Side-chain swaps in a nanobody designed against fructose-2,6-bisphosphatase

The target was a fructose-2,6-bisphosphatase from Alphaproteobacteria, possibly a single domain of the protein. The site was a largely helical surface rich in phenylalanine and tryptophan.

Target sequence: MADVTIADHASPAARTGIITLARHGEPALSRKVRLNAPEYGAWWARYEVGGLKDGQSPPDGLIQIARDADVIIASTRRRAIETANAVVAGKAYAADEAFIEAPLPPPPWPTWIRMSPKRLGFFARFWWWFFDHHGGQETRAQAEVRADQVADRLIALADQGQDVLVLAHGFFNWMIARSLKRRGLTKLLDQGHGYWSLKRFRRT

Starting nanobody (VHH): QLQLVESGGGLVQAGGSMRLSCAASRNIINYGMGWHRQAPGKQRELVAKIFLVFTKYADSVKGRFTISRDNTKNTVYLQMNSLKVEDTAVYYCAALDLPDMDYYWGQGTQVTVSS

Modelled complex:
């Protein structure tokens, strides 16, 4: 008796690639200050054009993932490019603005409220996300579309059997990860939100 | 899992007032809370949001509706004044879970404004 077509379900050659999302290394700009909202806007503008703090080495695991990757993509932000250059050891990669961080307009607060850039960044992100406080920049909805488009591109590469490494940003990588999860990919690893941290996904 | 239960809806004459309540199954102090509504044949739309002392309103309800919260009762309110026929909709309570940035929704309560 003829049975089912088995080769299309069990073949090792049909395995999908792994998608790795990595956050850039530690930026050079000091966070040991207290700022009001307008001052944070200026601080963030400097952050967005700044590079990495000197004297860092990428984690060995990330270097190995870069060696094994078939496709490497970096955000066009300087901190991501410097991360890529440190990680890829001369291997080719593509710089792509589709992977830049979501904007972070300062929260609409009175000037007498002051706090660290870490805490201000958290609240600025919350205002951007919850209150749709975009200041004329990319909205949450627009960033969600960008994340979905990027996720589809990464899945297409992975479905072709390619291992993909993305070197980009904490919050937008989180948005991409949400989109991958909604599309049914399994999270293999999540190192949290720190500099150099990884999230890894595969279709199963 | 956070559960949200709306109450206080019903039939009201145009120009009248009504207060909706949303009871949460746990402490809501760290949640962004809100009210949305959906009229027949239309998309769900924001009515009002609250986080701590900060609020935001849709233009169509500004000055007429007030969102508030009572953290000791885990409850969010929507006070609706000067109601219009256009305010007729199913009203949904929503909560944003800060760690996950995902929304939880109630089952809705009908508000009908008659002319």
């Amino acid at each position: 008796m003829a049975d089912v077509t088995i080769a299309d379900h069990a073949s090792p050659a049909a395995r999908t690639g792994i998608i790795t999302l990595a956050r850039h290394g530690e930026p050079a700009l000091s966070r040991k200050v207290r700022l009001n909202a307008p001052e944070y806007g200026a601080w963030w503008a400097r952050y967005e054009v700044g590079g990495l703090k000197d004297g860092q080495s990428p984690p060995d695991g990330l270097i190995q993932i870069a060696r094994d990757a078939d496709v490497i993509i970096a955000s066009t932000r300087r901190r991501a490019i410097e991360t890529a250059n440190a990680v890829v050891a001369g291997k080719a990669y593509a710089a792509d603005e589709a992977f830049i961080e979501a904007p972070l307009p300062p929260p609409p607060w009175p000037t007498w409220i002051r706090m660290s850039p870490k805490r201000l960044g958290f609240f600025a992100r919350f205002w951007w996300w919850f209150f749709d406080h975009h200041g004329g920049q990319e909205t949450r909805a627009q960033a969600e579309v960008r994340a979905d488009q990027v996720a589809d591109r990464l899945i297409a590469l992975a479905d072709q059997g390619q291992d993909v490494l993305v070197l980009a940003h904490g919050f937008f990588n989180w948005m991409i990860a949400r989109s991958l999860k909604r599309r049914g990919l399994t999270k293999l690893l999540d190192q949290g939100h720190g500099y150099w941290s990884l999230k890894r996904f595969r279709r199963t | 899992q956070l559960q949200l239960v709306e109450s206080g809806g019903g039939l009201v004459q145009a120009g009248g007032s009504m207060r909706l309540s949303c009871a949460a199954s746990r402490n809501i102090i760290n949640y962004g809370m809100g009210w949305h509504r959906q009229a027949p044949g239309k998309q769900r739309e924001l009515v009002a949001k609250i986080f701590l002392v900060f609020t935001k309103y849709a233009d169509s309800v500004k000055g007429r509706f007030t969102i508030s919260r009572d953290n000791t009762k885990n409850t969010v309110y929507l006070q609706m004044n000067s109601l219009k026929v256009e305010d007729t909709a199913v009203y949904y309570c929503a909560a944003l879970d800060l760690p996950d940035m995902d929304y939880y929704w109630g089952q809705g309560t009908q508000v009908t404004v008659s002319s």

Structures and outcomes alike were computed, not measured by experiment. Residues are numbered sequentially along each chain, not by an antibody convention.

In the starting model, the binder's CDR2 (Lys49, Phe51, Phe54 and Lys56) covered target Phe126, Trp127, Phe130 and Phe131. In CDR3, Leu96, Leu98 and Met101 lay against target Phe126, Trp129, Phe130 and Trp174, while Asp102 formed a salt bridge with target Arg178. Each variant was made by swapping binder residues in the running best, initially this starting design, and was compared with it.

1. Under Met33Arg and Phe51Leu, predicted affinity for the target fell steeply. Phe51 had nestled among target Phe126, Trp127, Phe130 and Phe131, whereas Met33 in CDR1 only grazed Phe130. The variant could not be placed reliably on the target. Either the lost ring or a new charge beside a nonpolar surface might have been responsible.

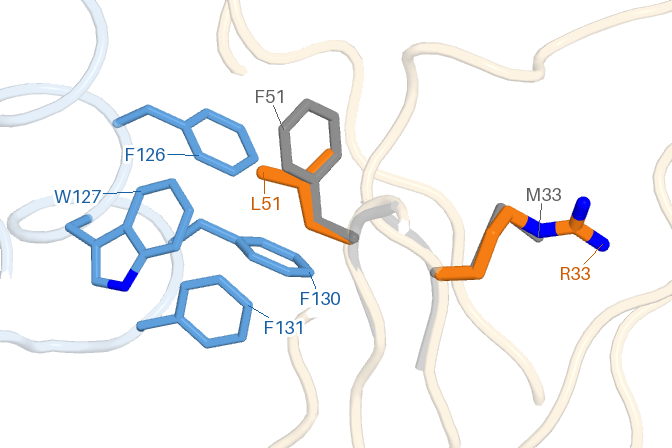
Phe51Leu and Met33Arg laid onto the earlier pose, with old side chains gray, new ones orange, and target Phe126, Trp127, Phe130 and Phe131 blue. In every panel, a dashed line is a polar contact in that particular model; the text goes by what most predictions agree on, which may be fewer bonds.

2. Given Leu98Ile, the binder was expected to bind about as well as before. Leucine at this CDR3 position rested on target Phe126, and its isomer also reached Phe122. The added contact brought no evident benefit, and the swap was not kept.

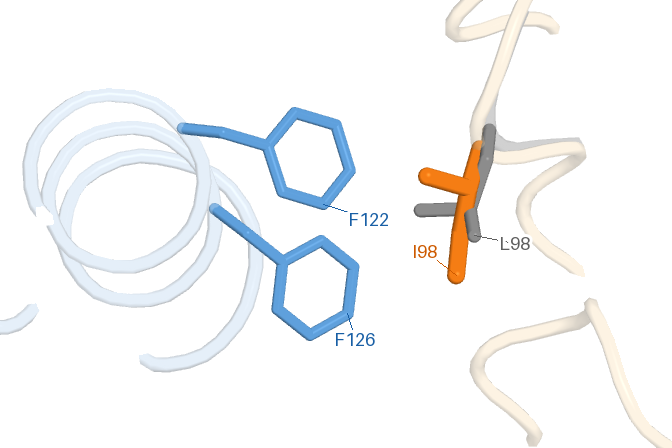
Leu98Ile beside target Phe122 and Phe126.

3. Against the target, Leu96Val made for a better predicted binder. Leucine had met target Phe130, and the shorter valine met both Phe126 and Phe130. Binder Met101 also gained contacts with target Arg125 and Phe126 and a backbone hydrogen bond to Trp129, suggesting that CDR3 had settled more closely. This variant became the running best.

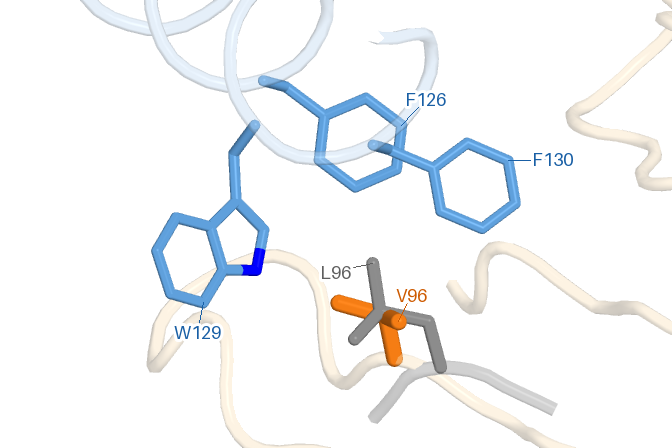
Leu96Val with target Phe126, Trp129 and Phe130.

4. Under Tyr103Val, computed affinity held steady. The CDR3 tyrosine had leaned on target Trp129 and Arg140, hydrogen-bonding to the latter, while valine found no lasting contact. Binder Met101 also lost its Arg125 contact and its hydrogen bond to Trp129. These interactions appeared dispensable, but the running best was unchanged.

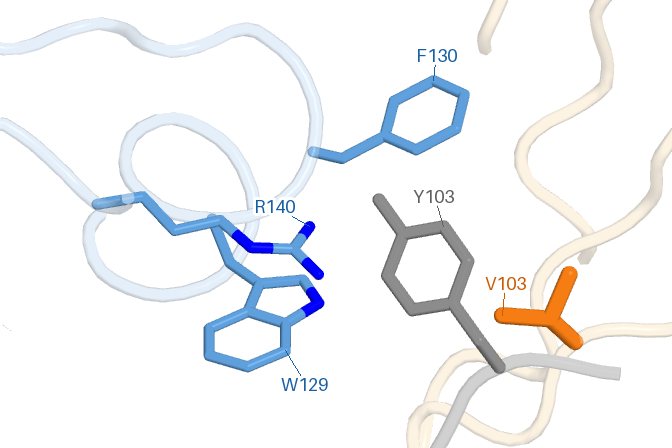
Tyr103Val with target Trp129, Phe130 and Arg140.

5. Given Met101Leu and Tyr103Ser, the binder was predicted to bind far better. Leu101 retained target Phe126, Trp129 and Trp174 and added Phe171, giving up Arg125 and the backbone hydrogen bond. Ser103 had no persistent partner in place of the tyrosine's Trp129 and Arg140. Branched leucine may have fitted the aromatic cluster better than flexible methionine, although neither swap was tested alone. Both were carried forward.

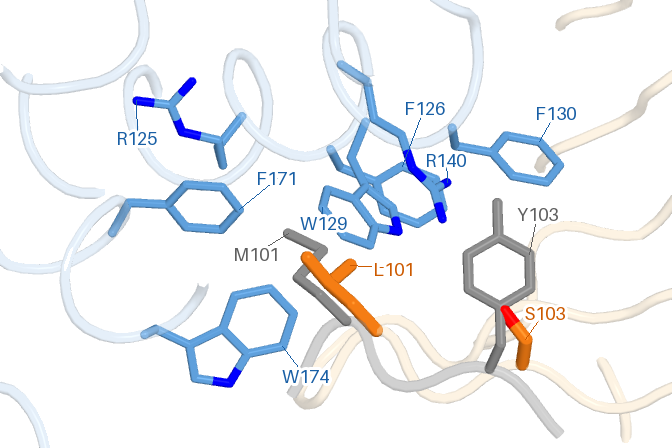
Met101Leu and Tyr103Ser with target residues including Phe126, Trp129, Arg140, Phe171 and Trp174.

6. Ile50Ala made for an essentially unchanged binder in the model. Both side chains at this CDR2 position only brushed target Phe130 and Phe131, so trimming it probably removed little from the interface. Ile50 stayed.

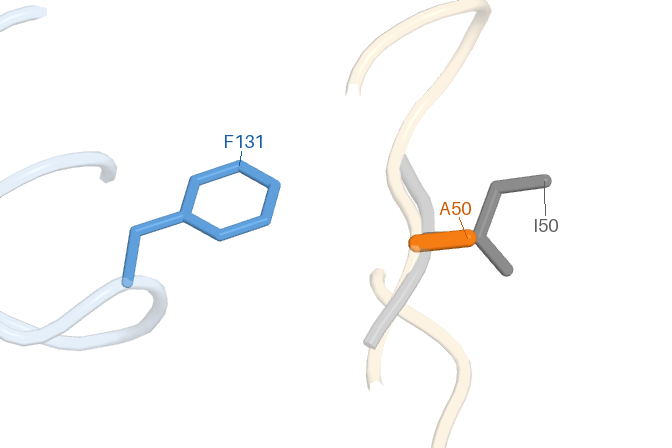
Ile50Ala near target Phe131.

7. Under Phe54Ile, predicted affinity went down. The CDR2 phenylalanine had spanned target Trp109, Trp127 and Phe131, but isoleucine no longer reached Trp109, a loop residue. The longer, flat ring seemed better able to bridge loop and helix, and it was retained.

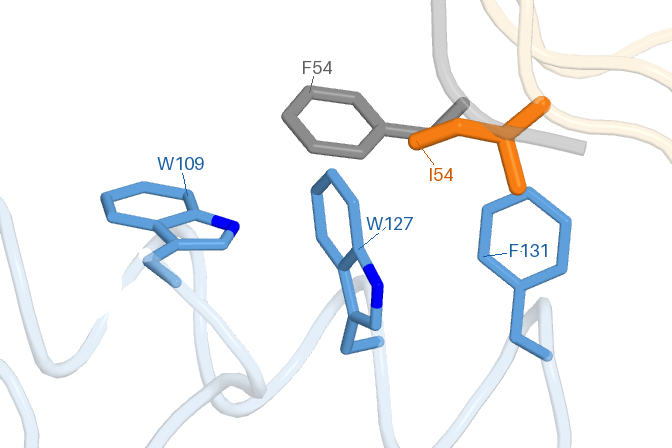
Phe54Ile with target Trp109, Trp127 and Phe131.

8. With Ile50Val, the binder was expected to bind no differently. Valine, like isoleucine, made only glancing contact with target Phe130 and Phe131, consistent with a marginal role at the interface. The swap was set aside.

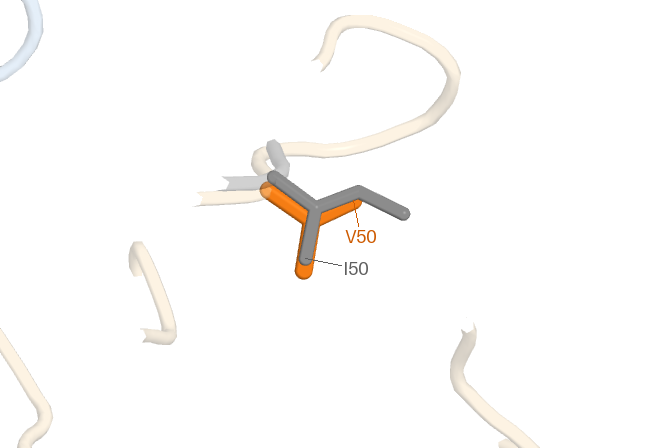
Ile50Val, with no target residue close enough to be drawn.

9. Together, Lys49Val and Ile50Val made for a far worse predicted binder. Lys49 had lain along target Phe130 and Phe131 and hydrogen-bonded to the Phe130 backbone; the variant had no dependable binding geometry. Because the peripheral Ile50Val had been neutral alone, the loss pointed to Lys49Val, whose short side chain cannot donate that bond.

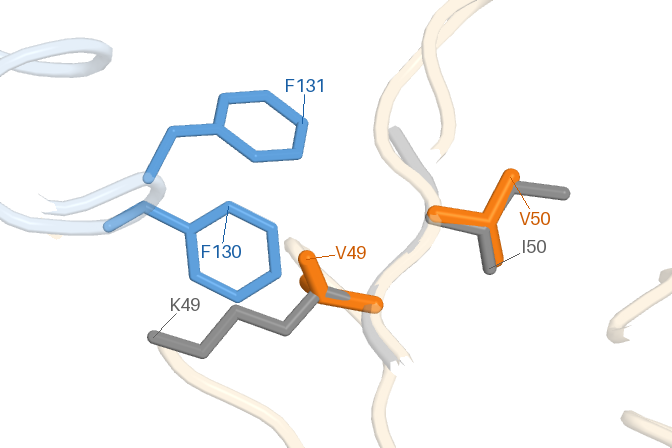
Lys49Val and Ile50Val laid onto the earlier pose beside target Phe130 and Phe131.

10. Under Ile50Tyr and Leu101Val, modelled affinity dropped sharply. No convincing complex emerged, so the new contacts were unknown. Valine may have been too short to replace Leu101 among target Phe126, Trp129, Phe171 and Trp174, or tyrosine too bulky for a position that had accepted smaller residues. Neither swap was kept.

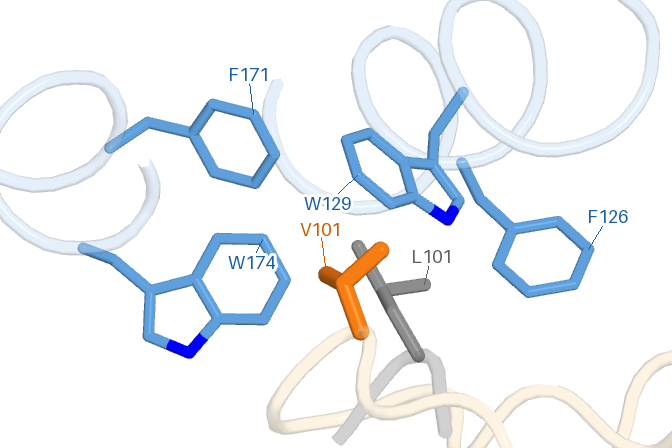
Leu101Val with target Phe126, Trp129, Phe171 and Trp174.

11. Given Gly32Thr and Asp100Ile, the binder was predicted to bind far worse. Gly32 in CDR1 had skimmed target Phe126 and Phe130, and Asp100 in CDR3 had scarcely met Trp174. The variant's placement was uncertain, and these slight contacts neither explained the loss nor showed which swap caused it.

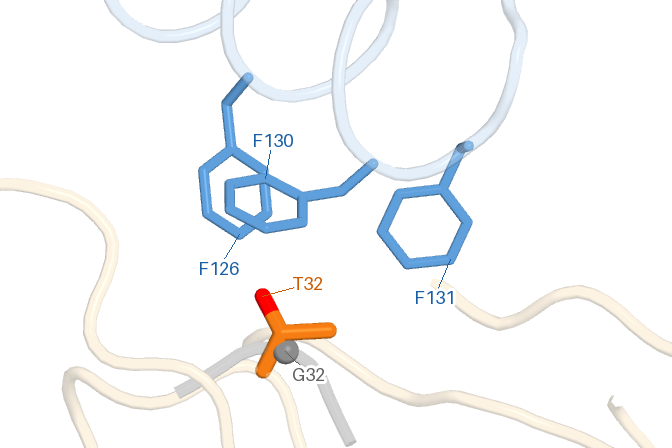
Gly32Thr with target Phe126, Phe130 and Phe131.

12. Gly32Leu alone made for a far worse binder in the prediction. Again no trustworthy arrangement was found. Lacking a side chain, glycine may have left room for target Phe126 and Phe130 or permitted a particular CDR1 conformation. Either reading would also fit the preceding threonine variant.

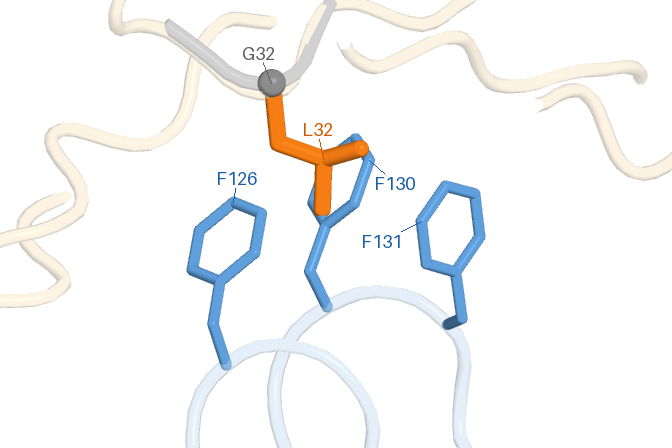
Gly32Leu laid onto the earlier pose near target Phe126, Phe130 and Phe131.

13. Under Lys49Ile, computed affinity fell a long way. As with valine here, the binder could not be positioned with confidence. A branched hydrophobic residue was apparently no substitute for lysine, whose slender chain could lie against target Phe130 and Phe131 while its amine reached the backbone.

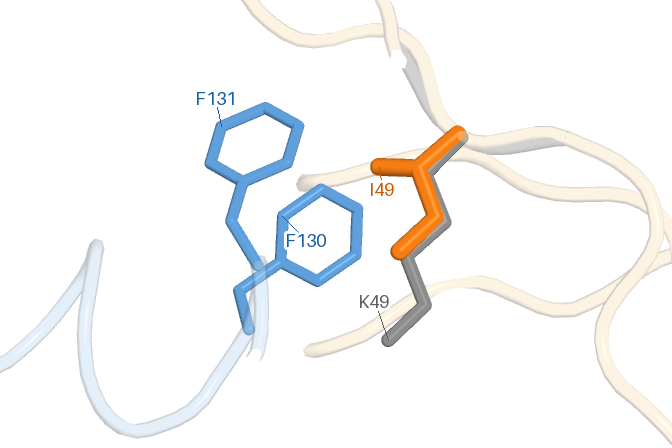
Lys49Ile laid onto the earlier pose with target Phe130 and Phe131.

14. With Met33Ile and Leu98Ile, the binder was expected to bind much as before. Residue 33 remained at the fringe of target Phe130. Leu98 by now touched both target Phe122 and Phe126, and isoleucine did the same. These conservative swaps preserved the contacts but were not adopted.

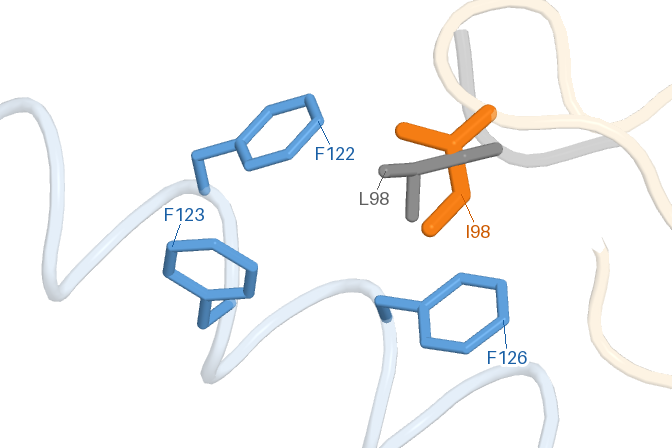
Leu98Ile with target Phe122, Phe123 and Phe126.

15. Against the target, Lys56Leu made for a binder of similar predicted strength. Leucine kept this CDR2 position's contact with target Phe131 but lost the hydrogen bond to its backbone. Unlike Lys49, this lysine seemed replaceable by nonpolar contact alone, although it remained in the running best.

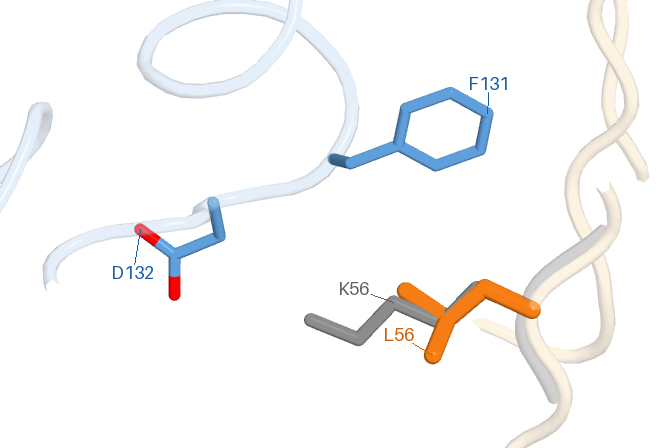
Lys56Leu beside target Phe131 and Asp132.

16. Under Asp100Thr, predicted affinity went up. Aspartate and threonine both merely grazed target Trp174, so the contacts did not explain the gain. Removing a charge near an aromatic surface may have lowered the cost of shedding water. This variant became the running best.

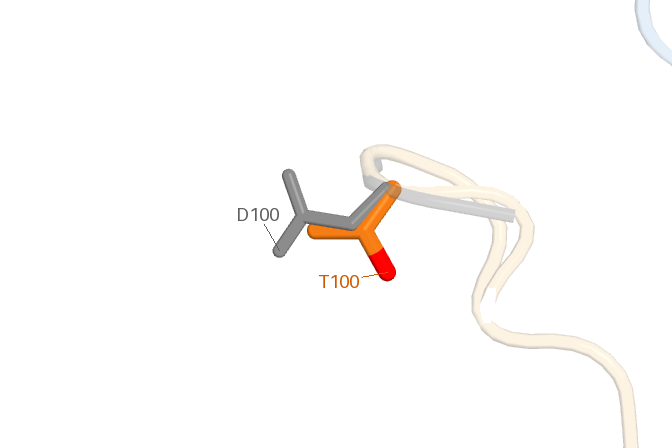
Asp100Thr, with no target residue near enough to be shown.

17. Given Phe51Trp, the binder was predicted to bind worse. Tryptophan kept target Phe126, Trp127 and Phe131 but exchanged Phe130 for Phe123. The larger ring probably sat less well in the space that phenylalanine had filled, and Phe51 was retained.

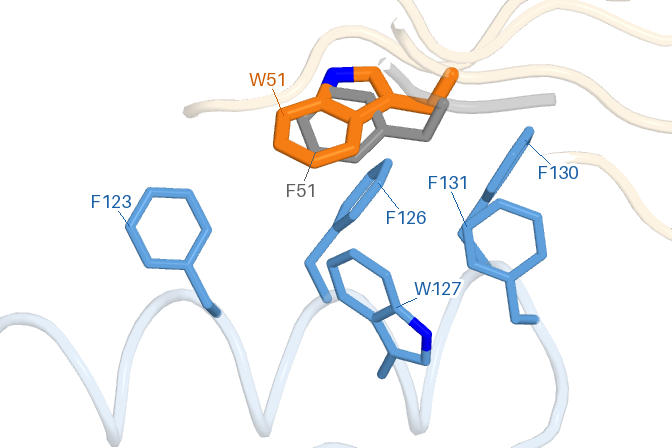
Phe51Trp among target Phe123, Phe126, Trp127, Phe130 and Phe131.

The best design overall was variant 16, carrying Leu96Val, Asp100Thr, Met101Leu and Tyr103Ser. Its interface was modelled with confidence, and it was predicted to bind far better than the starting design.

Final sequence: QLQLVESGGGLVQAGGSMRLSCAASRNIINYGMGWHRQAPGKQRELVAKIFLVFTKYADSVKGRFTISRDNTKNTVYLQMNSLKVEDTAVYYCAAVDLPTLDSYWGQGTQVTVSS

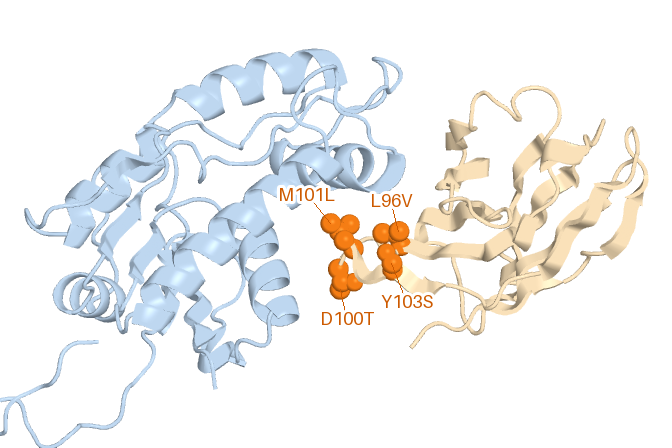
The final complex, with the target pale blue, the binder pale orange and side chains that differ from the start as orange spheres.

For this aromatic site, the predictions favored nonpolar side chains of closely matched size. In CDR2, they favored phenylalanine at 51 among target Phe126, Trp127, Phe130 and Phe131, phenylalanine at 54 reaching Trp109, and lysine at 49 bonding to the Phe130 backbone. In CDR3, they favored valine at 96 against target Phe130, leucine or isoleucine at 98 against Phe122 and Phe126, and threonine over aspartate at 100. Leucine at 101, introduced with serine at 103, completed the interface against target Phe126, Trp129, Phe171 and Trp174.

The modelled binder tolerated smaller residues at 50 and 103, isoleucine at 33 and leucine at 56. The predictions argued against a bulky replacement for Gly32, branched hydrophobic residues at 49, tryptophan at 51 and isoleucine at 54. Met33Arg with Phe51Leu, Ile50Tyr with Leu101Val, and Gly32Thr with Asp100Ile were strongly disfavored, though tested only as pairs.